Biochemist: How does an antibody grip a surface where acidic side chains sit among exposed hydrophobic ones? That is the problem posed by this site on the response regulatory domain of Synechocystis RpaA.

The target sequence is RILIIDDDPAISDLVSINLEMAGYDVQQAVDGIKGQALAVQLQPDLIMLDLMLPKVDGFTVCQRLRRDERTADIPVLMLTALGQIQDKIQGFDSGADDYLTKPFDVEEMLARVRALL

The starting antibody Fv, numbered sequentially along each chain, is VH: DVQLQESGPSLVKPSQTLSLTCSVTGDAITNRIWSWIRKFPGNRLEYMGYVNKLGTTFYNPSLKSRISITRDTSKNQYYLDLNSVTTEDTATYYCANLSRGYWGQGTLVTVSA VL: DIVLTQSPATLSVTPGNSVSLSCRASQSVSTLLHWYQQKSHESPRLLIKAASTLISGIPSRFSGSGSGTDFTLSINSVETEDFGMYFCQQNNTLNMTFGGGTKLEIK

Co-folded model of the target and the binder:
């Protein structure tokens, strides 16, 4: 089971379609507040977390997931824009396990998901 | 045990709106992304668009001015409306979830004066 | 749009012989290409996902290969139940596309 937290429906839908085709069950959330609530409720095996969320950024969401013992151990794949080195360093500080730079190849996304699972 | 069934008229006049219903059983429509696909005479398939788990849609750009996909979660149904049809819209219409390979039986819609 | 070109358009074969069907993409789709069969009066049936992964319940005489832009569906020892239309489909983009189809018919 994979939870996608991303407010961009085009990205979230493309990822969801291809993950489901690969045999995963997928849930989607459009913001960090709903995403964190679903992470507790669903106990996913992986969270894909967009950095650029409205109101509460992905770094803050990841820190909150790590501080809550119910979700602290769930792997997090961070989705970042344009490969900025500062974003990747900040993703490490927030507790992300890996990152994927937008725009990304669907096959690379699938490979990184497999590696974290 | 997921089943999809298309329903709607088999004959539509040019310039009218083609309206179809897909009834889904065995899964809640909020759990999947649901598509419409059509097959023309001559066996060409065209992807028309989808409605996602949150009710957001994607439409094939070739159809975007004429197509609407909506849903009613209380009836577990989703819908296709295709405006301003011509005889070139004659096709067998399928509802589907492509990720799991679920397809309806298909319904032939003929557009004829 | 990613155009999928299938060849040949029609393939006549005597049952027992083997065939290969081609699908060529206008740009790379990696391995995100899928194969469907559609028999007369039936809905499309997924045979192979991700270029080469056989769907559960599909006979082992079906196989798929390829990546990038060139893909092949092979049927070893065609049976009478295999006649019908075959389509490739890609989901590397949200505007998913199908190939024009190959009709497999009895010689």
């Amino acid at each position: 089971r994979i939870l996608i937290i991303d407010d961009d429906p085009a990205i979230s839908d493309l990822v969801s379609i291809n993950l489901e085709m690969a045999g995963y069950d997928v849930q989607q959330a459009v913001d960090g507040i709903k995403g964190q609530a679903l992470a507790v409720q669903l106990q996913p095996d992986l969270i894909m977390l967009d950095l650029m969320l409205p109101k509460v950024d992905g770094f803050t969401v990841c820190q909150r997931l790590r501080r809550d013992e119910r979700t602290a151990d769930i792997p997090v794949l961070m989705l970042t824009a344009l490969g900025q080195i500062q974003d990747k360093i900040q993703g490490f500080d927030s507790g992300a396990d890996d990152y994927l730079t937008k725009p990304f190849d669907v096959e690379e996304m699938l490979a990184r998901v497999r590696a974290l699972l | 045990d997921v089943q999809l069934q298309e329903s709607g008229p088999s004959l539509v006049k040019p310039s009218q709106t083609l309206s179809l219903t897909c009834s889904v059983t065995g899964d809640a429509i909020t759990n999947r992304i649901w598509s419409w696909i059509r097959k023309f005479p001559g066996n060409r398939l065209e992807y028309m668009g989808y409605v996602n788990k949150l009710g957001t849609t994607f439409y094939n750009p070739s159809l975007k001015s004429r197509i609407s996909i909506t849903r009613d979660t209380s009836k577990n149904q989703y819908y296709l409306d295709l405006n301003s049809v011509t005889t070139e819209d004659t096709a067998t219409y399928y509802c589907a979830n492509l990720s799991r390979g679920y397809w309806g039986q298909g319904t032939l819609v003929t557009v004829s004066a | 749009d990613i155009v999928l070109t299938q060849s040949p358009a029609t393939l006549s074969v005597t049952p027992g012989n083997s065939v290969s069907l081609s699908c060529r993409a206008s740009q790379s789709v990696s391995t995100l290409l899928h194969w469907y069969q559609q028999k007369s009066h039936e809905s499309p049936r997924l045979l192979i996902k991700a270029a080469s992964t056989l769907i559960s319940g599909i006979p082992s005489r079906f196989s798929g290969s390829g990546s990038g832009t060139d893909f092949t569906l092979s049927i070893n020892s065609v049976e009478t139940e295999d006649f019908g239309m075959y389509f490739c489909q890609q989901n590397n983009t949200l505007n998913m596309t199908f190939g024009g189809g190959t009709k497999l018919e009895i010689k």

Structural biologist: The site is mostly helical, with target Ile17 and Met21 close to Asp13 and Glu20, and a strand alongside. All the structures and binding outcomes here come from prediction, not measurement.

Biochemist: What would you expect from the light-chain framework replacement K49R?

Structural biologist: Roughly unchanged binding. Arginine, like lysine, lies against target Met21 and hydrogen-bonds to its backbone. Reaching Ala22 as well brings no evident benefit, so the starting design remains the baseline.

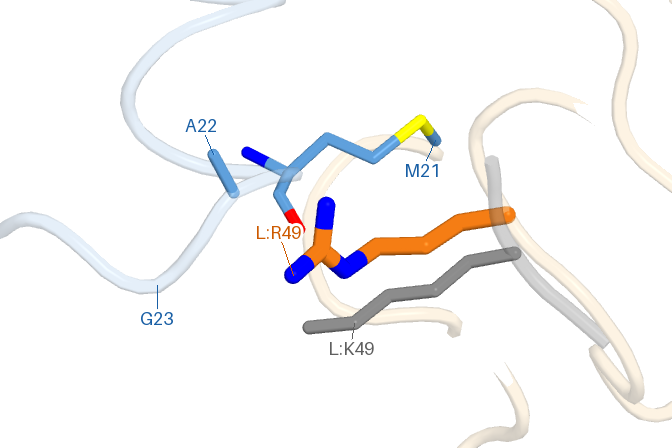
Light-chain K49R near target Met21 and Ala22, with the old side chain gray, the new one orange and target residues blue. Each close-up shows one of several predicted models, with close polar atoms joined by dashes; some don't hold up in repeat predictions, and the text doesn't count them.

Biochemist: Does heavy-chain I33L with light-chain S30N improve binding?

Structural biologist: No, predicted binding stays about the same. In CDR-H1, leucine keeps isoleucine's contact with target Ile17 but loses Asp13. In CDR-L1, asparagine adds a hydrogen bond to target Asp105. Gains and losses may cancel.

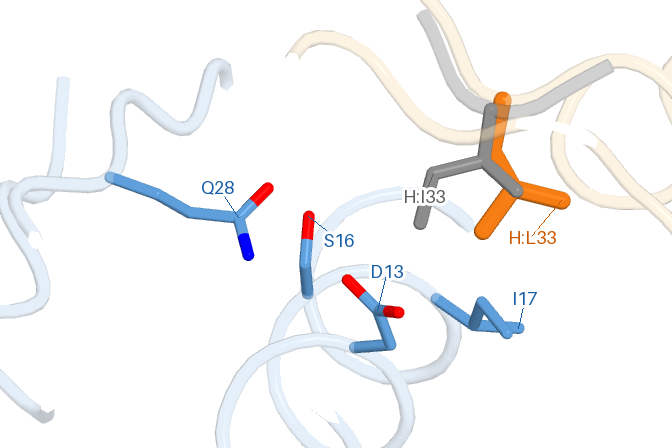
Heavy-chain I33L near target Asp13 and Ile17.

Biochemist: True or false: heavy-chain N52R, in CDR-H2, weakens binding.

Structural biologist: True, it is predicted to be far weaker. A salt bridge replaces asparagine's hydrogen bond to target Asp13, but heavy-chain Lys53 and Ser99 lose bonds to target Ser16 and the Ile17 backbone. The long arginine probably disturbs the surrounding fit.

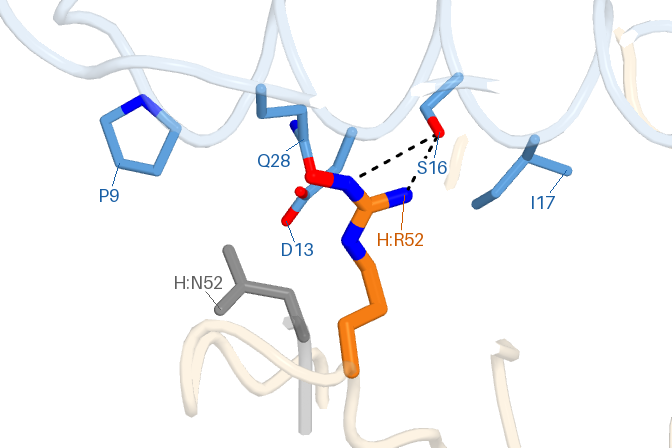
Heavy-chain N52R near target Asp13, Ser16 and Ile17.

Biochemist: Would heavy-chain Y50F with light-chain N91D bind better or worse than the baseline?

Structural biologist: Far worse, with no reliable pose predicted. CDR-H2 loses the hydroxyl that bonds to target Asp13, and CDR-L3 gains a charge where the backbone bonds to target Asn18. Either could be responsible.

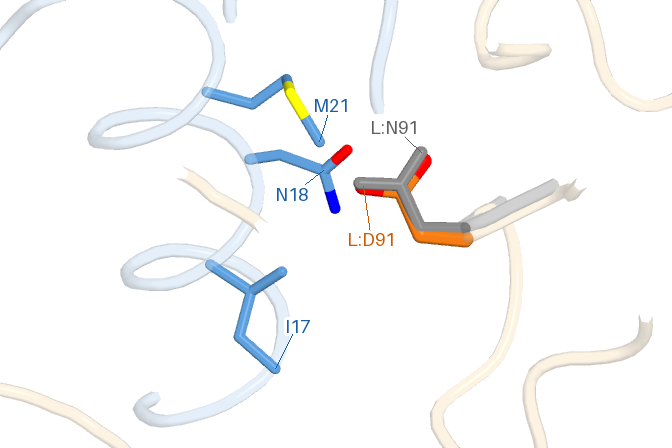
Light-chain N91D near target Ile17, Asn18 and Met21.

Biochemist: What would you expect from heavy-chain Y50F and N52E together?

Structural biologist: Expect much weaker binding, again without a trustworthy structure. Both original side chains hydrogen-bond to target Asp13. Removing those donors and adding a carboxylate plausibly leaves that acid unsatisfied and repelled.

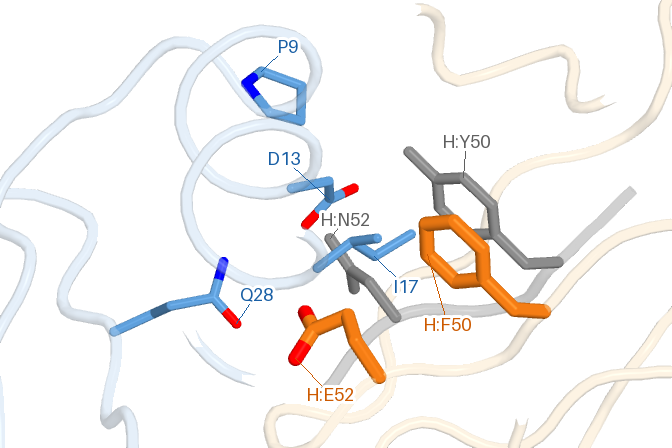
Heavy-chain Y50F and N52E near target Asp13 and Ile17.

Biochemist: Do light-chain N91F and N92R help?

Structural biologist: No, this candidate is predicted to bind worse. Phe91 rests against target Asn18 and Met21, but the backbone hydrogen bond to Asn18 disappears, perhaps because of the ring's bulk. Position 92 only grazes target Leu14, before and after.

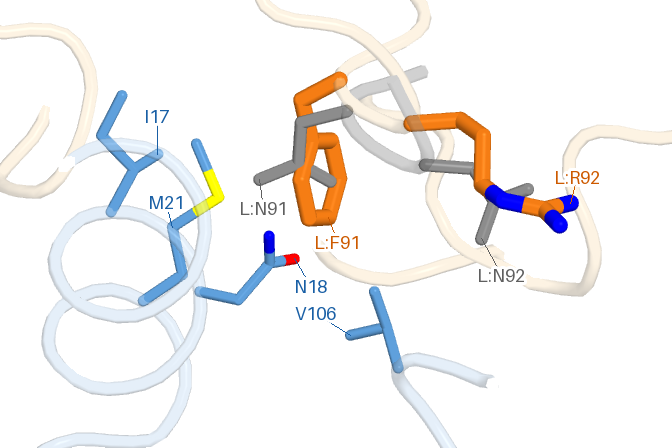
Light-chain N91F and N92R near target Asn18 and Met21.

Biochemist: True or false: light-chain N91Q with N92Y weakens binding.

Structural biologist: True, in the prediction. Gln91 touches target Ile17 and also forfeits the bond to Asn18, while Tyr92 stays peripheral. Position 91 may have little room, though neither pair isolates it.

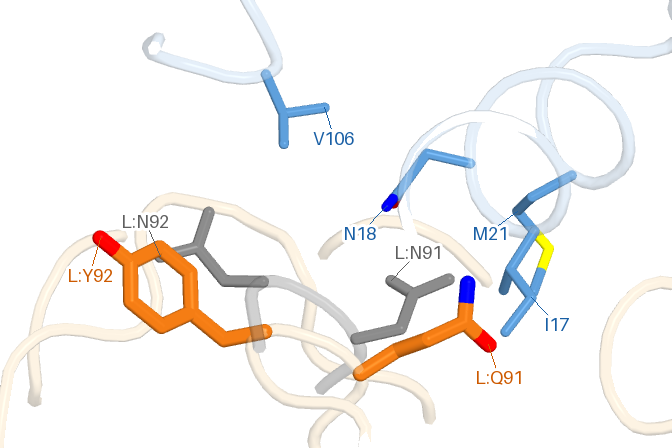
Light-chain N91Q and N92Y near target Ile17 and Asn18.

Biochemist: Is heavy-chain I33V with light-chain L32F better or worse than the baseline?

Structural biologist: Far worse by prediction, and the pose is uncertain. Valine shortens a side chain covering target Asp13 and Ile17, while phenylalanine enlarges a CDR-L1 residue against target Val106. A gap, crowding or both could explain it.

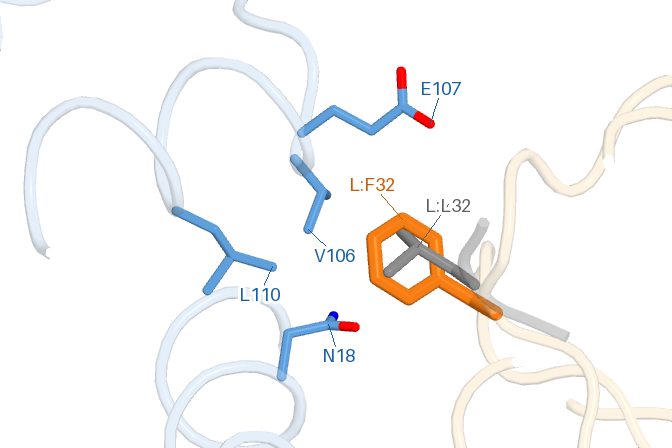
Light-chain L32F near target Asn18 and Val106.

Biochemist: What would you expect from heavy-chain T56S with light-chain T31I?

Structural biologist: Expect little change. In CDR-H2, serine loses threonine's contact with target Pro9. In CDR-L1, isoleucine touches target Glu107 but cannot hydrogen-bond to it. Light-chain Ser30 takes over that bond, possibly compensating. The baseline is still the starting design.

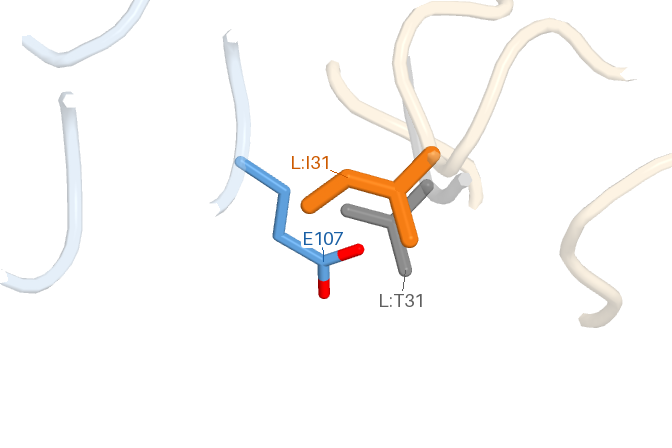
Light-chain T31I beside target Glu107.

Biochemist: Does heavy-chain K53E with light-chain T31S improve binding?

Structural biologist: Yes, predicted binding goes up, and this becomes the baseline. In CDR-H2, Glu53 gives up lysine's salt bridge to target Glu20 and bond to the Val26 backbone, keeps Ser16 and gains Gln28, despite like charges nearby at Asp13 and Glu20. Light-chain Ser31 bonds to target Glu107 through both side chain and backbone. Heavy-chain Arg32 also gains a salt bridge to target Asp25. Neither replacement can take sole credit.

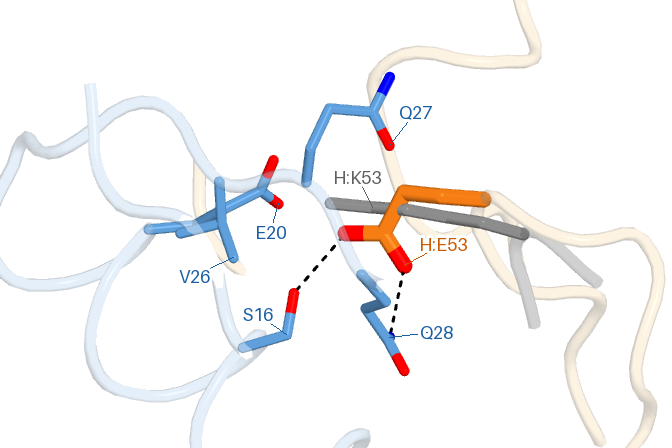
Heavy-chain K53E near target Ser16, Glu20 and Gln28.

Biochemist: True or false: light-chain I55V with N91T weakens binding.

Structural biologist: False, it is predicted to be stronger, and both carry forward. Asn91 touches target Ile17 in the baseline; threonine keeps that contact and bonds to Asn18 through its hydroxyl and backbone. Position 55, in CDR-L2, has no persistent contact either way, so threonine is the likelier contributor, though that is unproven.

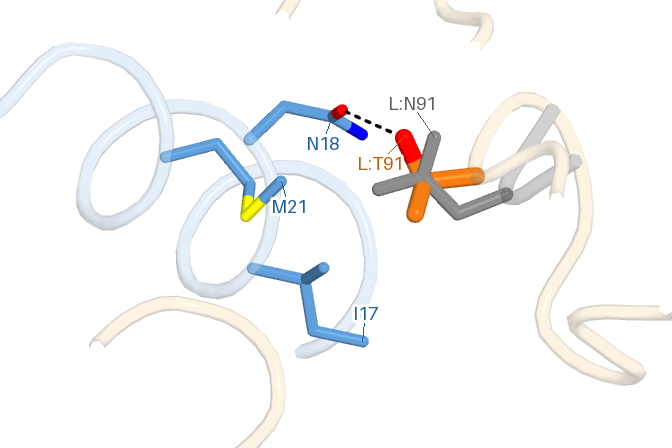
Light-chain N91T near target Ile17 and Asn18.

Biochemist: Would heavy-chain R32N with light-chain S31K be better or worse?

Structural biologist: Neither; the prediction is about the same. In CDR-H1, Asn32 trades the salt bridge with target Asp25 for a hydrogen bond to Glu20. Light-chain Lys31 touches target Glu107 without serine's hydrogen bonds. A new salt bridge from heavy-chain Arg100 to target Glu20 may offset the losses.

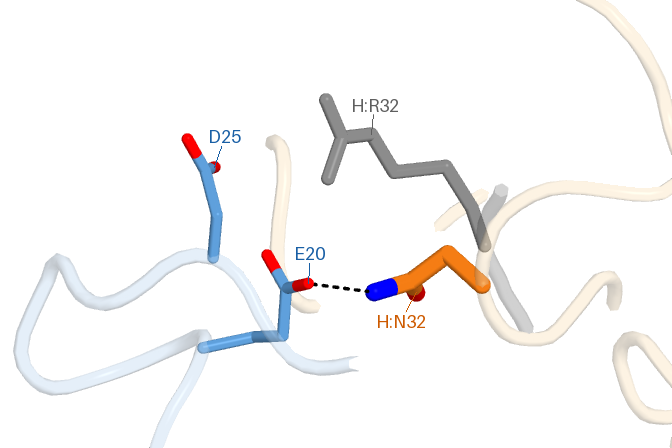
Heavy-chain R32N near target Glu20 and Asp25.

Biochemist: What would you expect from light-chain N92A alone?

Structural biologist: Essentially unchanged binding. Asparagine only brushes target Leu14 and Val106, and alanine still brushes Leu14, so the amide seems dispensable.

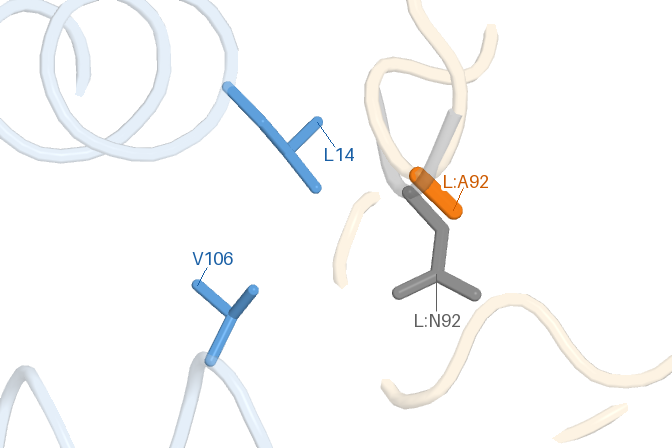
Light-chain N92A near target Leu14 and Val106.

Biochemist: Does heavy-chain E53Q with light-chain T91S bind better?

Structural biologist: No, predicted binding holds level. Gln53 removes the like charge, keeps the bonds to target Ser16 and Gln28, and adds one to the Val26 backbone. Ser91 retains the bonds to target Asn18 but, lacking threonine's methyl, loses Ile17. The effects may balance.

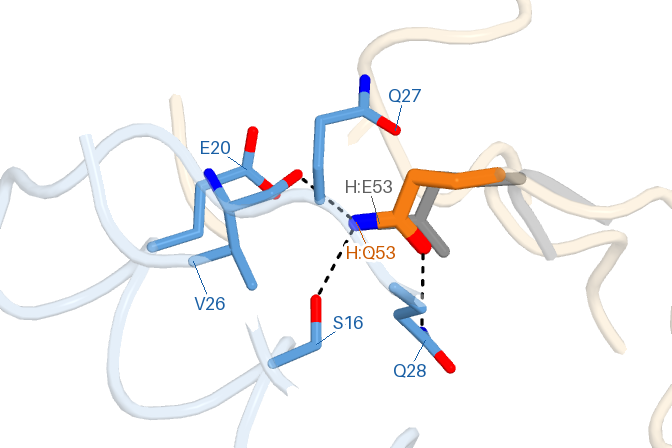
Heavy-chain E53Q near target Ser16, Val26 and Gln28.

Biochemist: True or false: heavy-chain I29V weakens binding.

Structural biologist: False; the prediction barely shifts. Neither side chain at this CDR-H1 position makes lasting contact with the target.

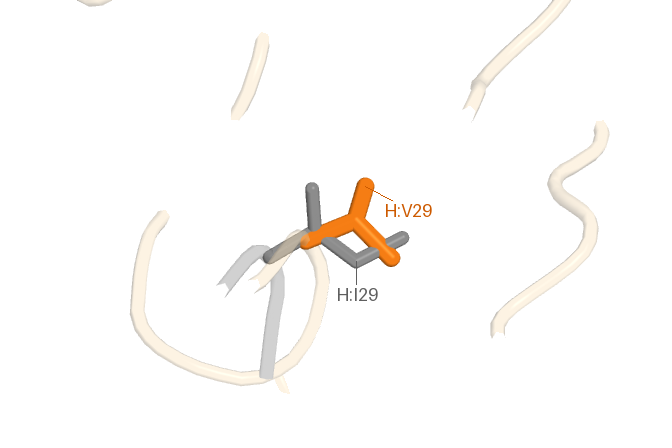
Heavy-chain I29V, with no target residue close enough to draw.

Biochemist: Is light-chain T91D better or worse than the baseline?

Structural biologist: Far worse, as modelled. Aspartate still touches target Ile17 but loses threonine's hydrogen bonds to Asn18. Confining a charge beside a hydrophobic patch is probably costly, which could also help explain the earlier N91D pair.

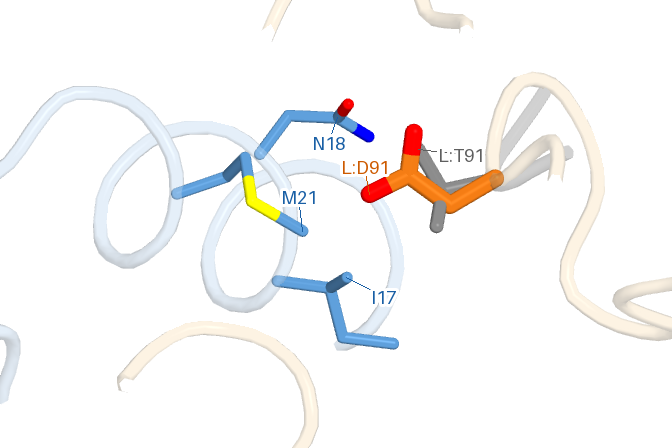
Light-chain T91D near target Ile17, Asn18 and Met21.

Biochemist: What would you expect from heavy-chain N31M with light-chain N92F?

Structural biologist: Expect similar binding. In CDR-H1, methionine settles against target Gln27, which asparagine only skims, but neighboring Arg32 loses its salt bridge to target Asp25. Light-chain Phe92 remains at the edge of target Leu14. The baseline stands.

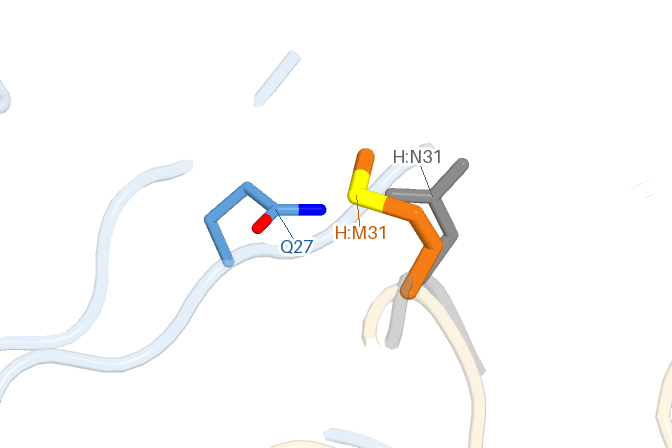
Heavy-chain N31M beside target Gln27.

Biochemist: Does heavy-chain E53L improve binding?

Structural biologist: Yes, predicted binding rises, and leucine is kept. It gives up the hydrogen bonds to target Ser16 and Gln28 and lies against Val26 and Gln27 on the strand. Relief from repulsion near Asp13 and Glu20 may help, but the neutral glutamine candidate shows no gain, albeit with a second replacement. Nonpolar packing therefore probably contributes.

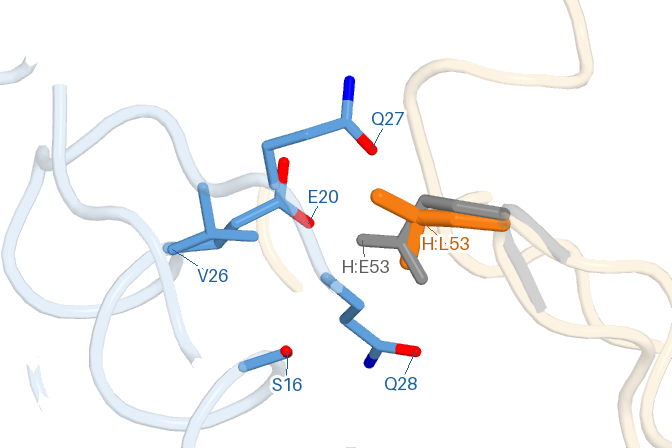
Heavy-chain E53L near target Glu20, Val26 and Gln27.

Biochemist: Which design comes out best overall?

Structural biologist: That one, carrying heavy-chain K53L and light-chain T31S, I55V and N91T relative to the start. It is predicted to bind far better, with a confidently modelled interface.

Its sequence is VH: DVQLQESGPSLVKPSQTLSLTCSVTGDAITNRIWSWIRKFPGNRLEYMGYVNLLGTTFYNPSLKSRISITRDTSKNQYYLDLNSVTTEDTATYYCANLSRGYWGQGTLVTVSA VL: DIVLTQSPATLSVTPGNSVSLSCRASQSVSSLLHWYQQKSHESPRLLIKAASTLVSGIPSRFSGSGSGTDFTLSINSVETEDFGMYFCQQTNTLNMTFGGGTKLEIK

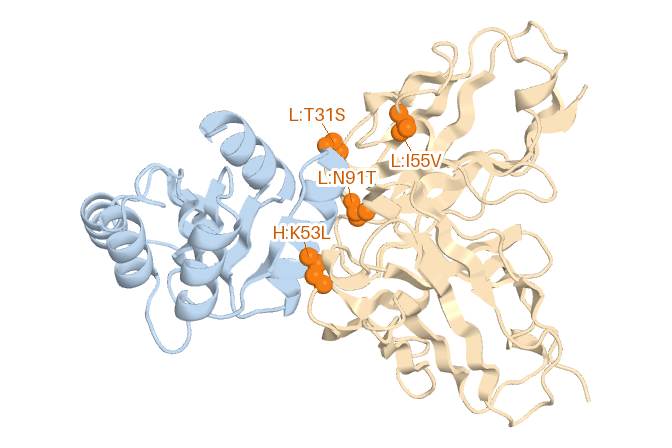
The final complex, with the target pale blue, the binder pale orange and side chains that differ from the start as orange spheres.

Biochemist: So what does this target want from a binder?

Structural biologist: The predictions favor neutral hydrogen-bond donors at heavy-chain 50 and 52, tyrosine and asparagine, for target Asp13. They favor leucine at heavy-chain 53 against the strand, and a small hydroxyl side chain at light-chain 91 for target Asn18, with threonine also reaching Ile17.

Heavy-chain Ile33 and light-chain Leu32, Leu94 and Met96 supply hydrophobic cover for the helices. Around them, heavy-chain Arg32 and Arg100 pair with target Asp25, and light-chain Ser31 bonds to Glu107, though positions 32 and 31 there tolerate alternatives. Light-chain 92 seems to need little.

The predictions argue against arginine at heavy-chain 52 and aspartate at light-chain 91. Less certainly, because the replacements come in pairs, they discourage bulk at light-chain 91, removing the heavy-chain Tyr50 hydroxyl, and shrinking heavy-chain 33 while enlarging light-chain 32. Acidic as this site is, fit appears to matter more than added positive charge.